A tryptophan on one of the target's helices lies at the heart of this binding site, with hydrophobic side chains, arginines and glutamates around it. The target is a Sulfitobacter protein containing a co-chaperone DjlA N-terminal domain.

Target sequence: MPFLIALIGIAITAYIWMNRVKRGTEIAGELMDAAGDVKNAARRFGFRRRANQHPVEGIDDPKLAIGGLAVAFLEMDDLPTTDARAQMDISMRKHLNLDADTAQEIAILGRWFVEECHGPVQAFPRLAKKLHKMDGASYFDDLMAILNDMTHTSAGGPSTRQTKALSDLARVFRLK

The binder is a three-helix minibinder of 74 residues, which starts as: SAAALALAAEQVSYFRAVIAGELSDEEIERRRRELKARIRRLEKEADEEDFDFLFSLSVLLSEFSYYVRERRRR

All structures and binding outcomes here are computational estimates, and none comes from a measurement.

The binder's third helix makes most of the contacts, including those with that tryptophan, the target's Trp112. Every mutation is in the binder, and each mutant is built from and compared with the working design, the best one so far.

What happens with Val12Phe and Val59Phe, when Val12 in the first helix rests on the target's Ile27 and Val59 in the third rests on its Trp112? The modelled interface deteriorates sharply, and the binder can no longer be placed reliably. One or both rings may be too large for a space that suits valine.

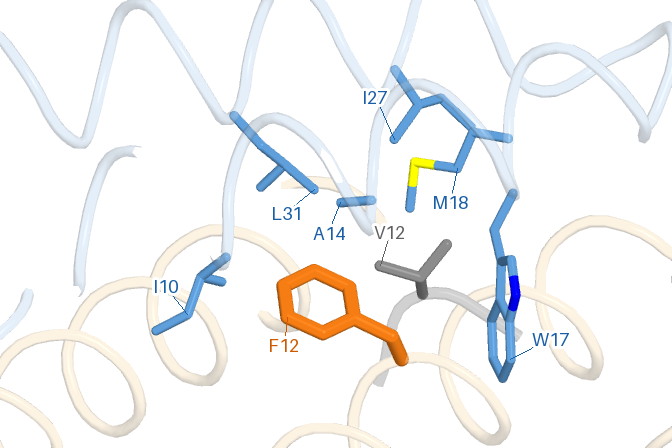
Val12Phe is shown near the target's Trp17, Ile27 and Leu31, with the old side chain gray, the new one orange and target residues blue. The close-ups each come from a single predicted structure, whose polar contacts are dashed; only those that persist from model to model count as bonds in the text.

How about Ser13Asn and Leu57Val, where Ser13 in the first helix has no stable partner and Leu57 in the third only grazes the target's Leu31? The modelled interface is essentially unchanged, so the working design stays. Neither new residue holds a contact, though the binder shifts, bringing its Ser62 against the target's Trp112 and its Glu70 against the target's Arg85. Both mutated positions seem to contribute little here.

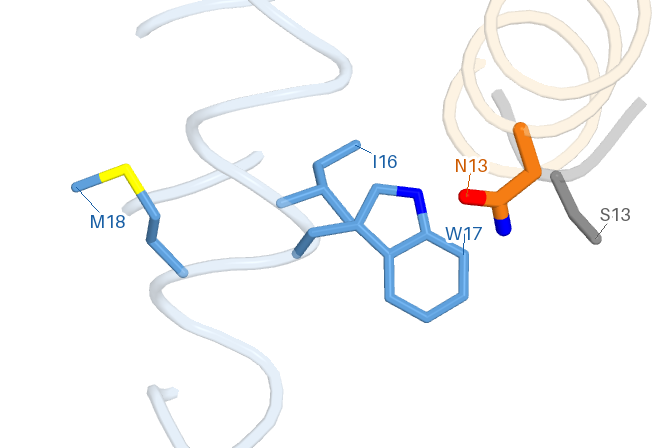
Ser13Asn is shown with the target's Ile16, Trp17 and Met18.

What do Ala8Tyr and Glu70Trp do, given that Ala8 in the first helix brushes the target's Leu31 and Glu70 in the third forms a salt bridge with its Arg85? The modelled interface deteriorates. In a shifted pose, Tyr8 lies against the target's Ile10 and Thr13, hydrogen-bonding to Thr13 and the Gly9 backbone, while Trp70 rests on the target's Thr82 and Arg85. The added contacts may not repay the lost charge pair.

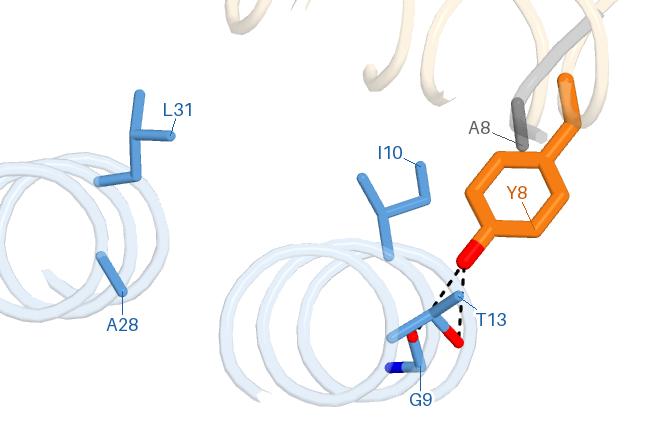
Ala8Tyr is shown with the target's Gly9, Ile10, Thr13 and Leu31.

Lys36, in the binder's second helix, pairs with the target's Glu115 and Glu116, and Phe51, in the third, lies on the target's loop from Arg49 to Ala51. What follows from Lys36Tyr and Phe51Trp? The modelled interface deteriorates greatly. Trp51 keeps the loop contacts, but Tyr36 merely leans on the target's Glu115, and the binder moves, breaking the hydrogen bond from its Ser62 to that glutamate. Removing a positive charge beside two acidic residues is a likely cost.

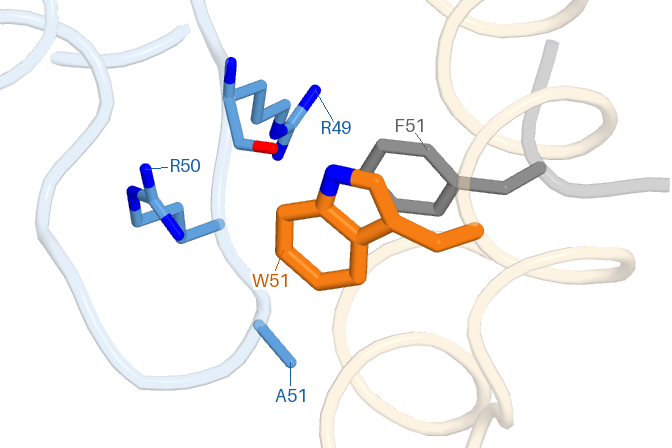
Phe51Trp is shown with the target's Arg49, Arg50 and Ala51.

What if Glu43Tyr, in the second helix, replaces a salt bridge partner of the target's Arg49, while Ser58Met, in the third, replaces a hydrogen bond partner of its Trp112? The modelled interface deteriorates severely, with no dependable pose. Two polar interactions are at stake and methionine may crowd the tryptophan, but the effects cannot be separated.

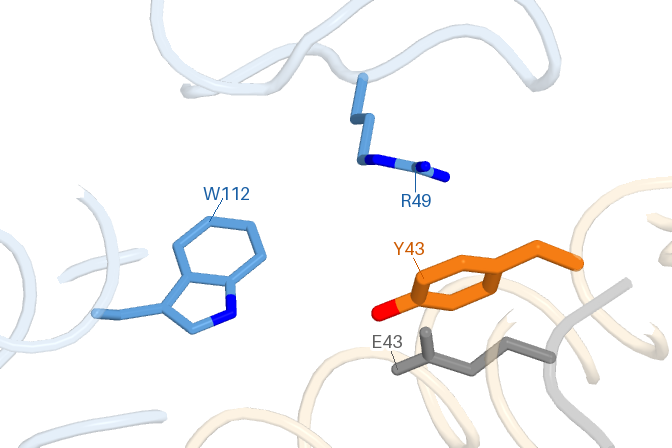
Glu43Tyr is shown with the target's Arg49 and Trp112.

How does Glu63Ile fare, when this third-helix glutamate lies against the target's Ile108 and forms a salt bridge with its Arg111? The modelled interface deteriorates sharply, and the binder's position becomes uncertain. Isoleucine could offer hydrophobic contact but cannot pair with arginine, which suggests that the charge matters.

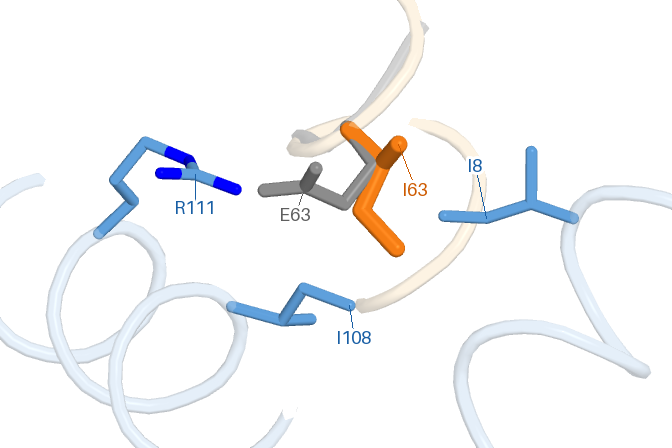
Glu63Ile is laid onto the earlier design's pose, beside the target's Ile8, Ile108 and Arg111.

And what does Val59Phe do alone, at the valine that rests on the target's Trp112? Again the modelled interface deteriorates greatly. The ring reaches the target's Ile108, Leu109 and Trp112, but the binder is displaced, probably because the space is too tight. This mutation could by itself account for the earlier result with Val12Phe.

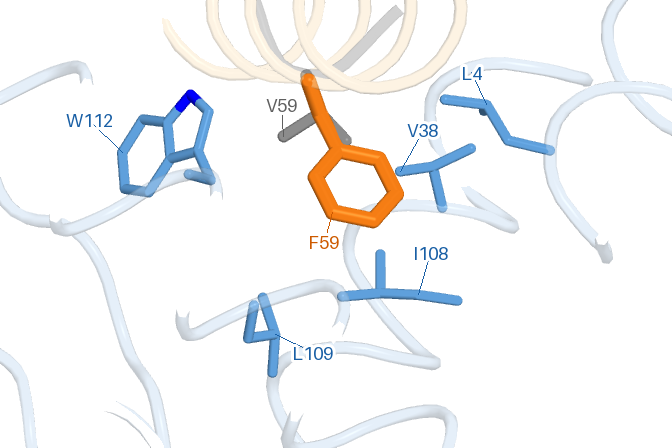
Val59Phe is shown with the target's Val38, Ile108, Leu109 and Trp112.

What comes of Ala20Arg, at a first-helix position with no lasting target contact? The modelled interface improves, and this mutant becomes the working design. Arg20 only skims the target's Met18 and Lys22, but the pose adjusts: the binder's Val12, Leu60 and Ser62 gain contacts with the target's Ala28, Leu31 and Trp112, respectively, while its Phe55 leaves the target's Arg49. The benefit may come from this resettling, since the arginine's own contacts explain little.

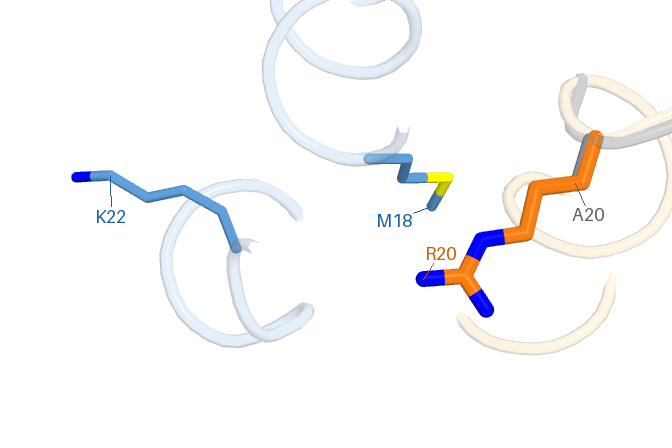
Ala20Arg is shown near the target's Met18 and Lys22, with the old binder laid onto the new pose.

Where do Glu43Leu and Tyr66Lys lead, when Glu43 pairs with the target's Arg49 and Tyr66, in the third helix, lies against its Arg85 and Arg111? The modelled interface deteriorates steeply, leaving no trustworthy placement. Leucine cannot keep the salt bridge, and lysine would bring a positive charge near two arginines, so either may be responsible.

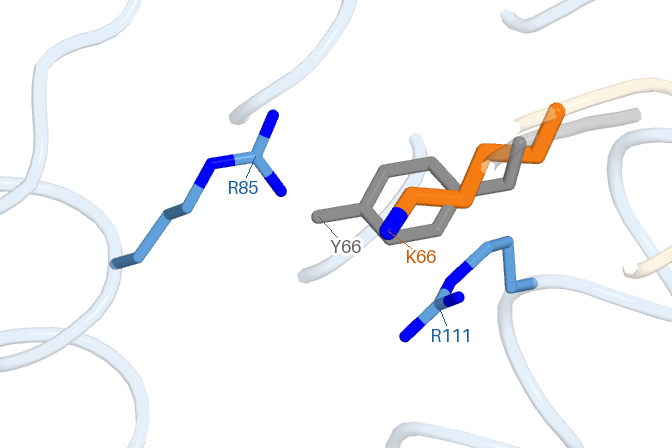
Tyr66Lys is shown with the target's Arg85 and Arg111.

What about Glu63Leu, with the glutamate now touching the target's Leu7 and Ile108 and still paired with its Arg111? The modelled interface deteriorates severely, and no clear pose emerges. Two differently shaped hydrophobic residues give the same result, pointing to the missing carboxylate as the cause.

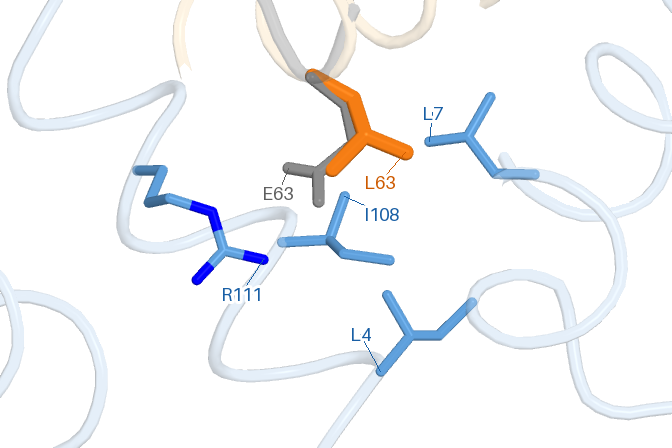
Glu63Leu is laid onto the earlier design's pose, beside the target's Leu7, Ile108 and Arg111.

The binder's Val12 now contacts the target's Ile27, Ala28 and Leu31, and its Tyr67, in the third helix, rests on the target's Ala11. What is the effect of Val12Ala with Tyr67Gln? The modelled interface improves, and both mutations join Ala20Arg in the working design. Ala12 just brushes the target's Ile27 and Leu31, Gln67 has no stable partner, and the binder's Arg40 loses its salt bridge to the target's Glu116. These contacts do not explain the gain, though less bulk may let the third helix settle better.

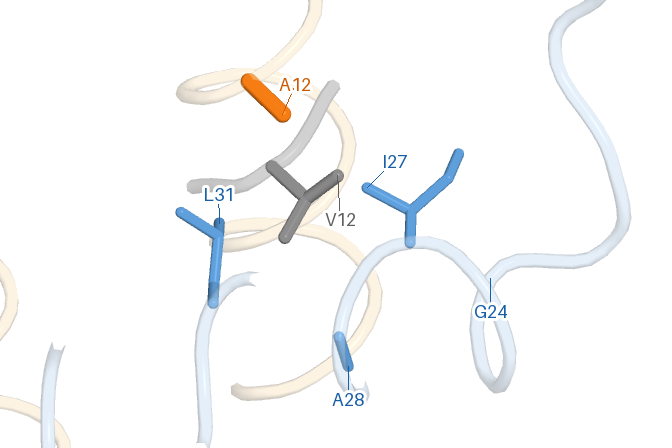
Val12Ala is shown with the target's Gly24, Ile27, Ala28 and Leu31.

In the binder's third helix, Leu60 now sits on the target's Ala34, Ala35 and Val38, while Tyr66 hydrogen-bonds to the target's Arg85 and leans on its Arg111. How do Leu60Tyr and Tyr66Trp fare? The modelled interface deteriorates greatly. Tyr60 keeps only the target's Val38, Trp66 touches both arginines without the hydrogen bond, and the binder's Val59 loses the target's Val38 and Leu109. The larger rings plausibly push the helix out of place.

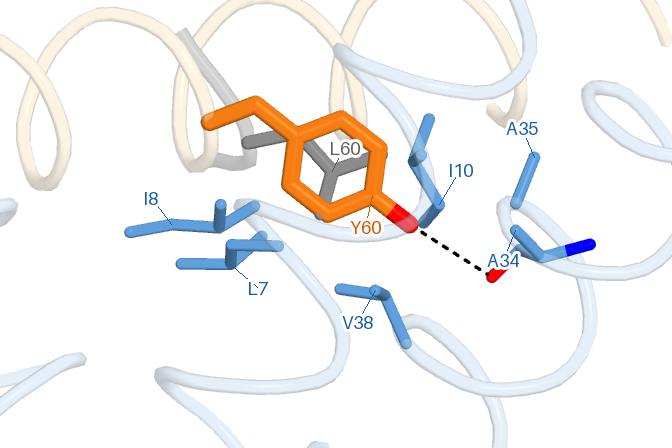
Leu60Tyr is shown with the target's Leu7, Ala34, Ala35 and Val38.

What does Gln67Leu bring, where the glutamine holds no regular contact? The modelled interface stays about level, and the working design keeps glutamine. Leu67 grazes the target's Leu7, which the binder's Glu63 also touches again, but such marginal contact appears to add little.

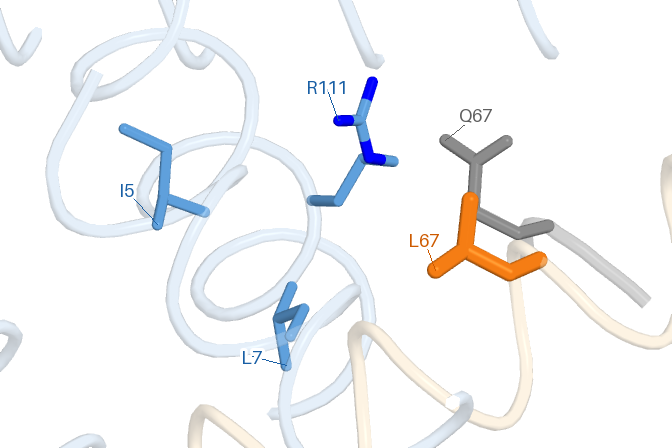
Gln67Leu is shown with the target's Ile5, Leu7 and Arg111.

What happens with Phe51Tyr and Leu60Trp, when Phe51 covers the target's loop from Arg49 to Ala51 and Leu60 meets its Ala34, Ala35 and Val38? The modelled interface deteriorates sharply. Tyr51 keeps the loop and adds a hydrogen bond to the target's Arg49, but in the shifted pose Trp60 misses the target's Ala35 and the binder's Val59 loses the target's Leu109. Bulk at position 60 is again a suspect, though it is not tested alone.

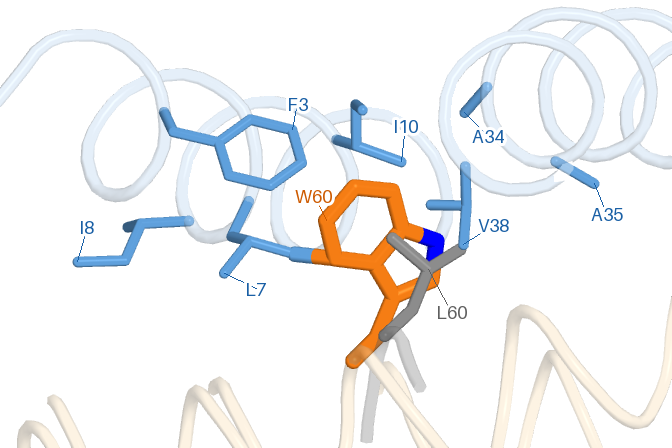
Leu60Trp is shown with the target's Leu7, Ala34, Ala35 and Val38.

How about Ile19Trp with Tyr66Trp, where Ile19 in the first helix skims the target's Ile16 and Tyr66 engages its Arg85 and Arg111? The modelled interface deteriorates. The binder moves, Trp19 finds no lasting partner, and Trp66 retains only the target's Arg111. Both mutants carrying Trp66 lose the hydrogen bond to the target's Arg85, hinting that the tyrosine hydroxyl is useful.

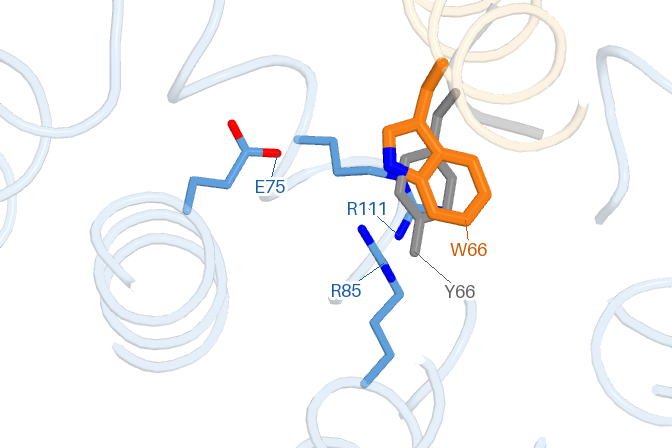
Tyr66Trp is shown with the target's Glu75, Arg85 and Arg111.

What results from Arg20Asn and Glu63Arg, with Arg20 now making no consistent contact and Glu63 still engaging the target's Ile108 and Arg111? The modelled interface deteriorates severely, and the binder has no reliable position. Arg63 would put a like charge beside the target's Arg111. That fits the other losses of this glutamate, although Arg20Asn may contribute.

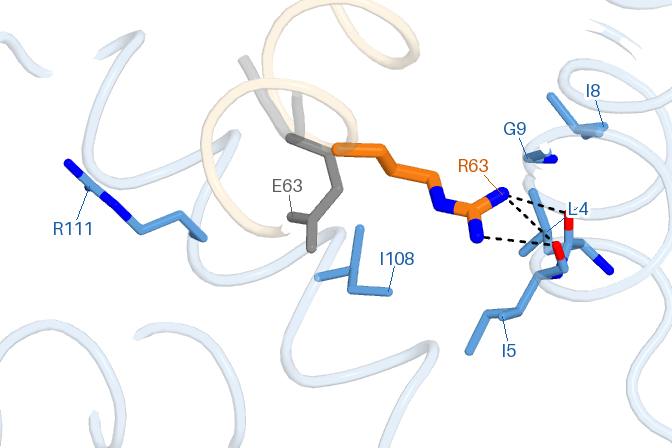
Glu63Arg is shown with the target's Ile8, Ile108 and Arg111.

What does Leu60Ser do, at the leucine that covers the target's Ala34, Ala35 and Val38? The modelled interface deteriorates. Ser60 only brushes the target's Leu7 and Ile8. As the binder shifts, it gains a salt bridge from its Glu48 to the target's Lys39, but its Ser56 loses a hydrogen bond to the target's Ala35 backbone, and its Val59 loses the target's Val38 and Leu109. Serine is probably too small and polar for this patch.

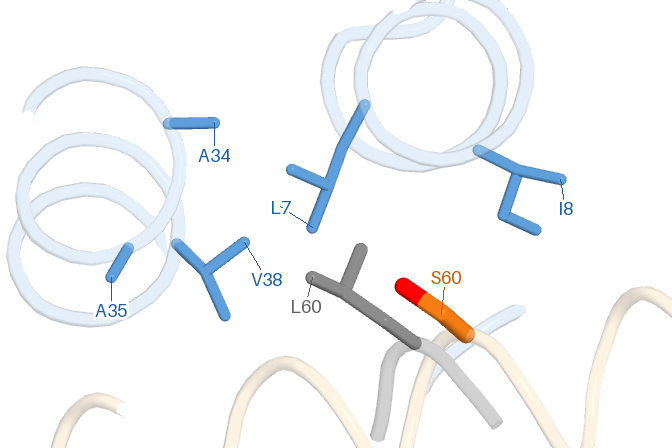
Leu60Ser is shown with the target's Leu7, Ile8, Ala34, Ala35 and Val38.

The best design overall carries Val12Ala, Ala20Arg and Tyr67Gln. Its modelled interface is confidently predicted and greatly improved over the start.

Final sequence: SAAALALAAEQASYFRAVIRGELSDEEIERRRRELKARIRRLEKEADEEDFDFLFSLSVLLSEFSYQVRERRRR

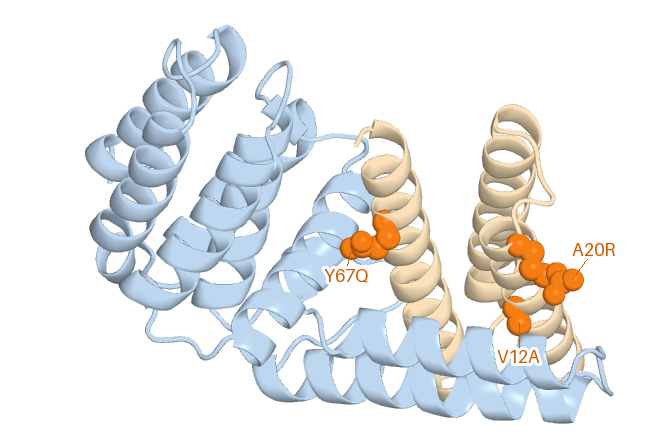
The final complex is shown with the target pale blue, the binder pale orange, and the side chains from Val12Ala, Ala20Arg and Tyr67Gln as orange spheres.

The predictions favor a binder whose third helix carries the interface with closely fitted side chains. Aromatic residues suit positions 51 and 55, the first on the target's loop from Arg49 to Ala51 and the second, never varied here, among its Val38, Ala42, Phe47 and Trp112. Position 59 favors valine over phenylalanine against the target's Trp112, and position 60 favors a medium hydrophobic residue such as leucine. The binder's serines at 56, 58 and 62 supply hydrogen bonds to the target's Ala35 backbone, Trp112 and Glu115, respectively.

Around this core, the predictions favor complementary charges, most clearly the binder's Glu63 opposite the target's Arg111. Paired mutations give less direct support to the binder's Glu43 at the target's Arg49, its Lys36 at the target's Glu115 and Glu116, and its Tyr66 and Glu70 at the target's Arg85. The changes to avoid are removing these polar partners, putting large rings at 59 or 60, and shrinking 60 to serine. The predicted gains come from the margins, with arginine at 20 and the combination of alanine at 12 and glutamine at 67, while the central residues stay as they are.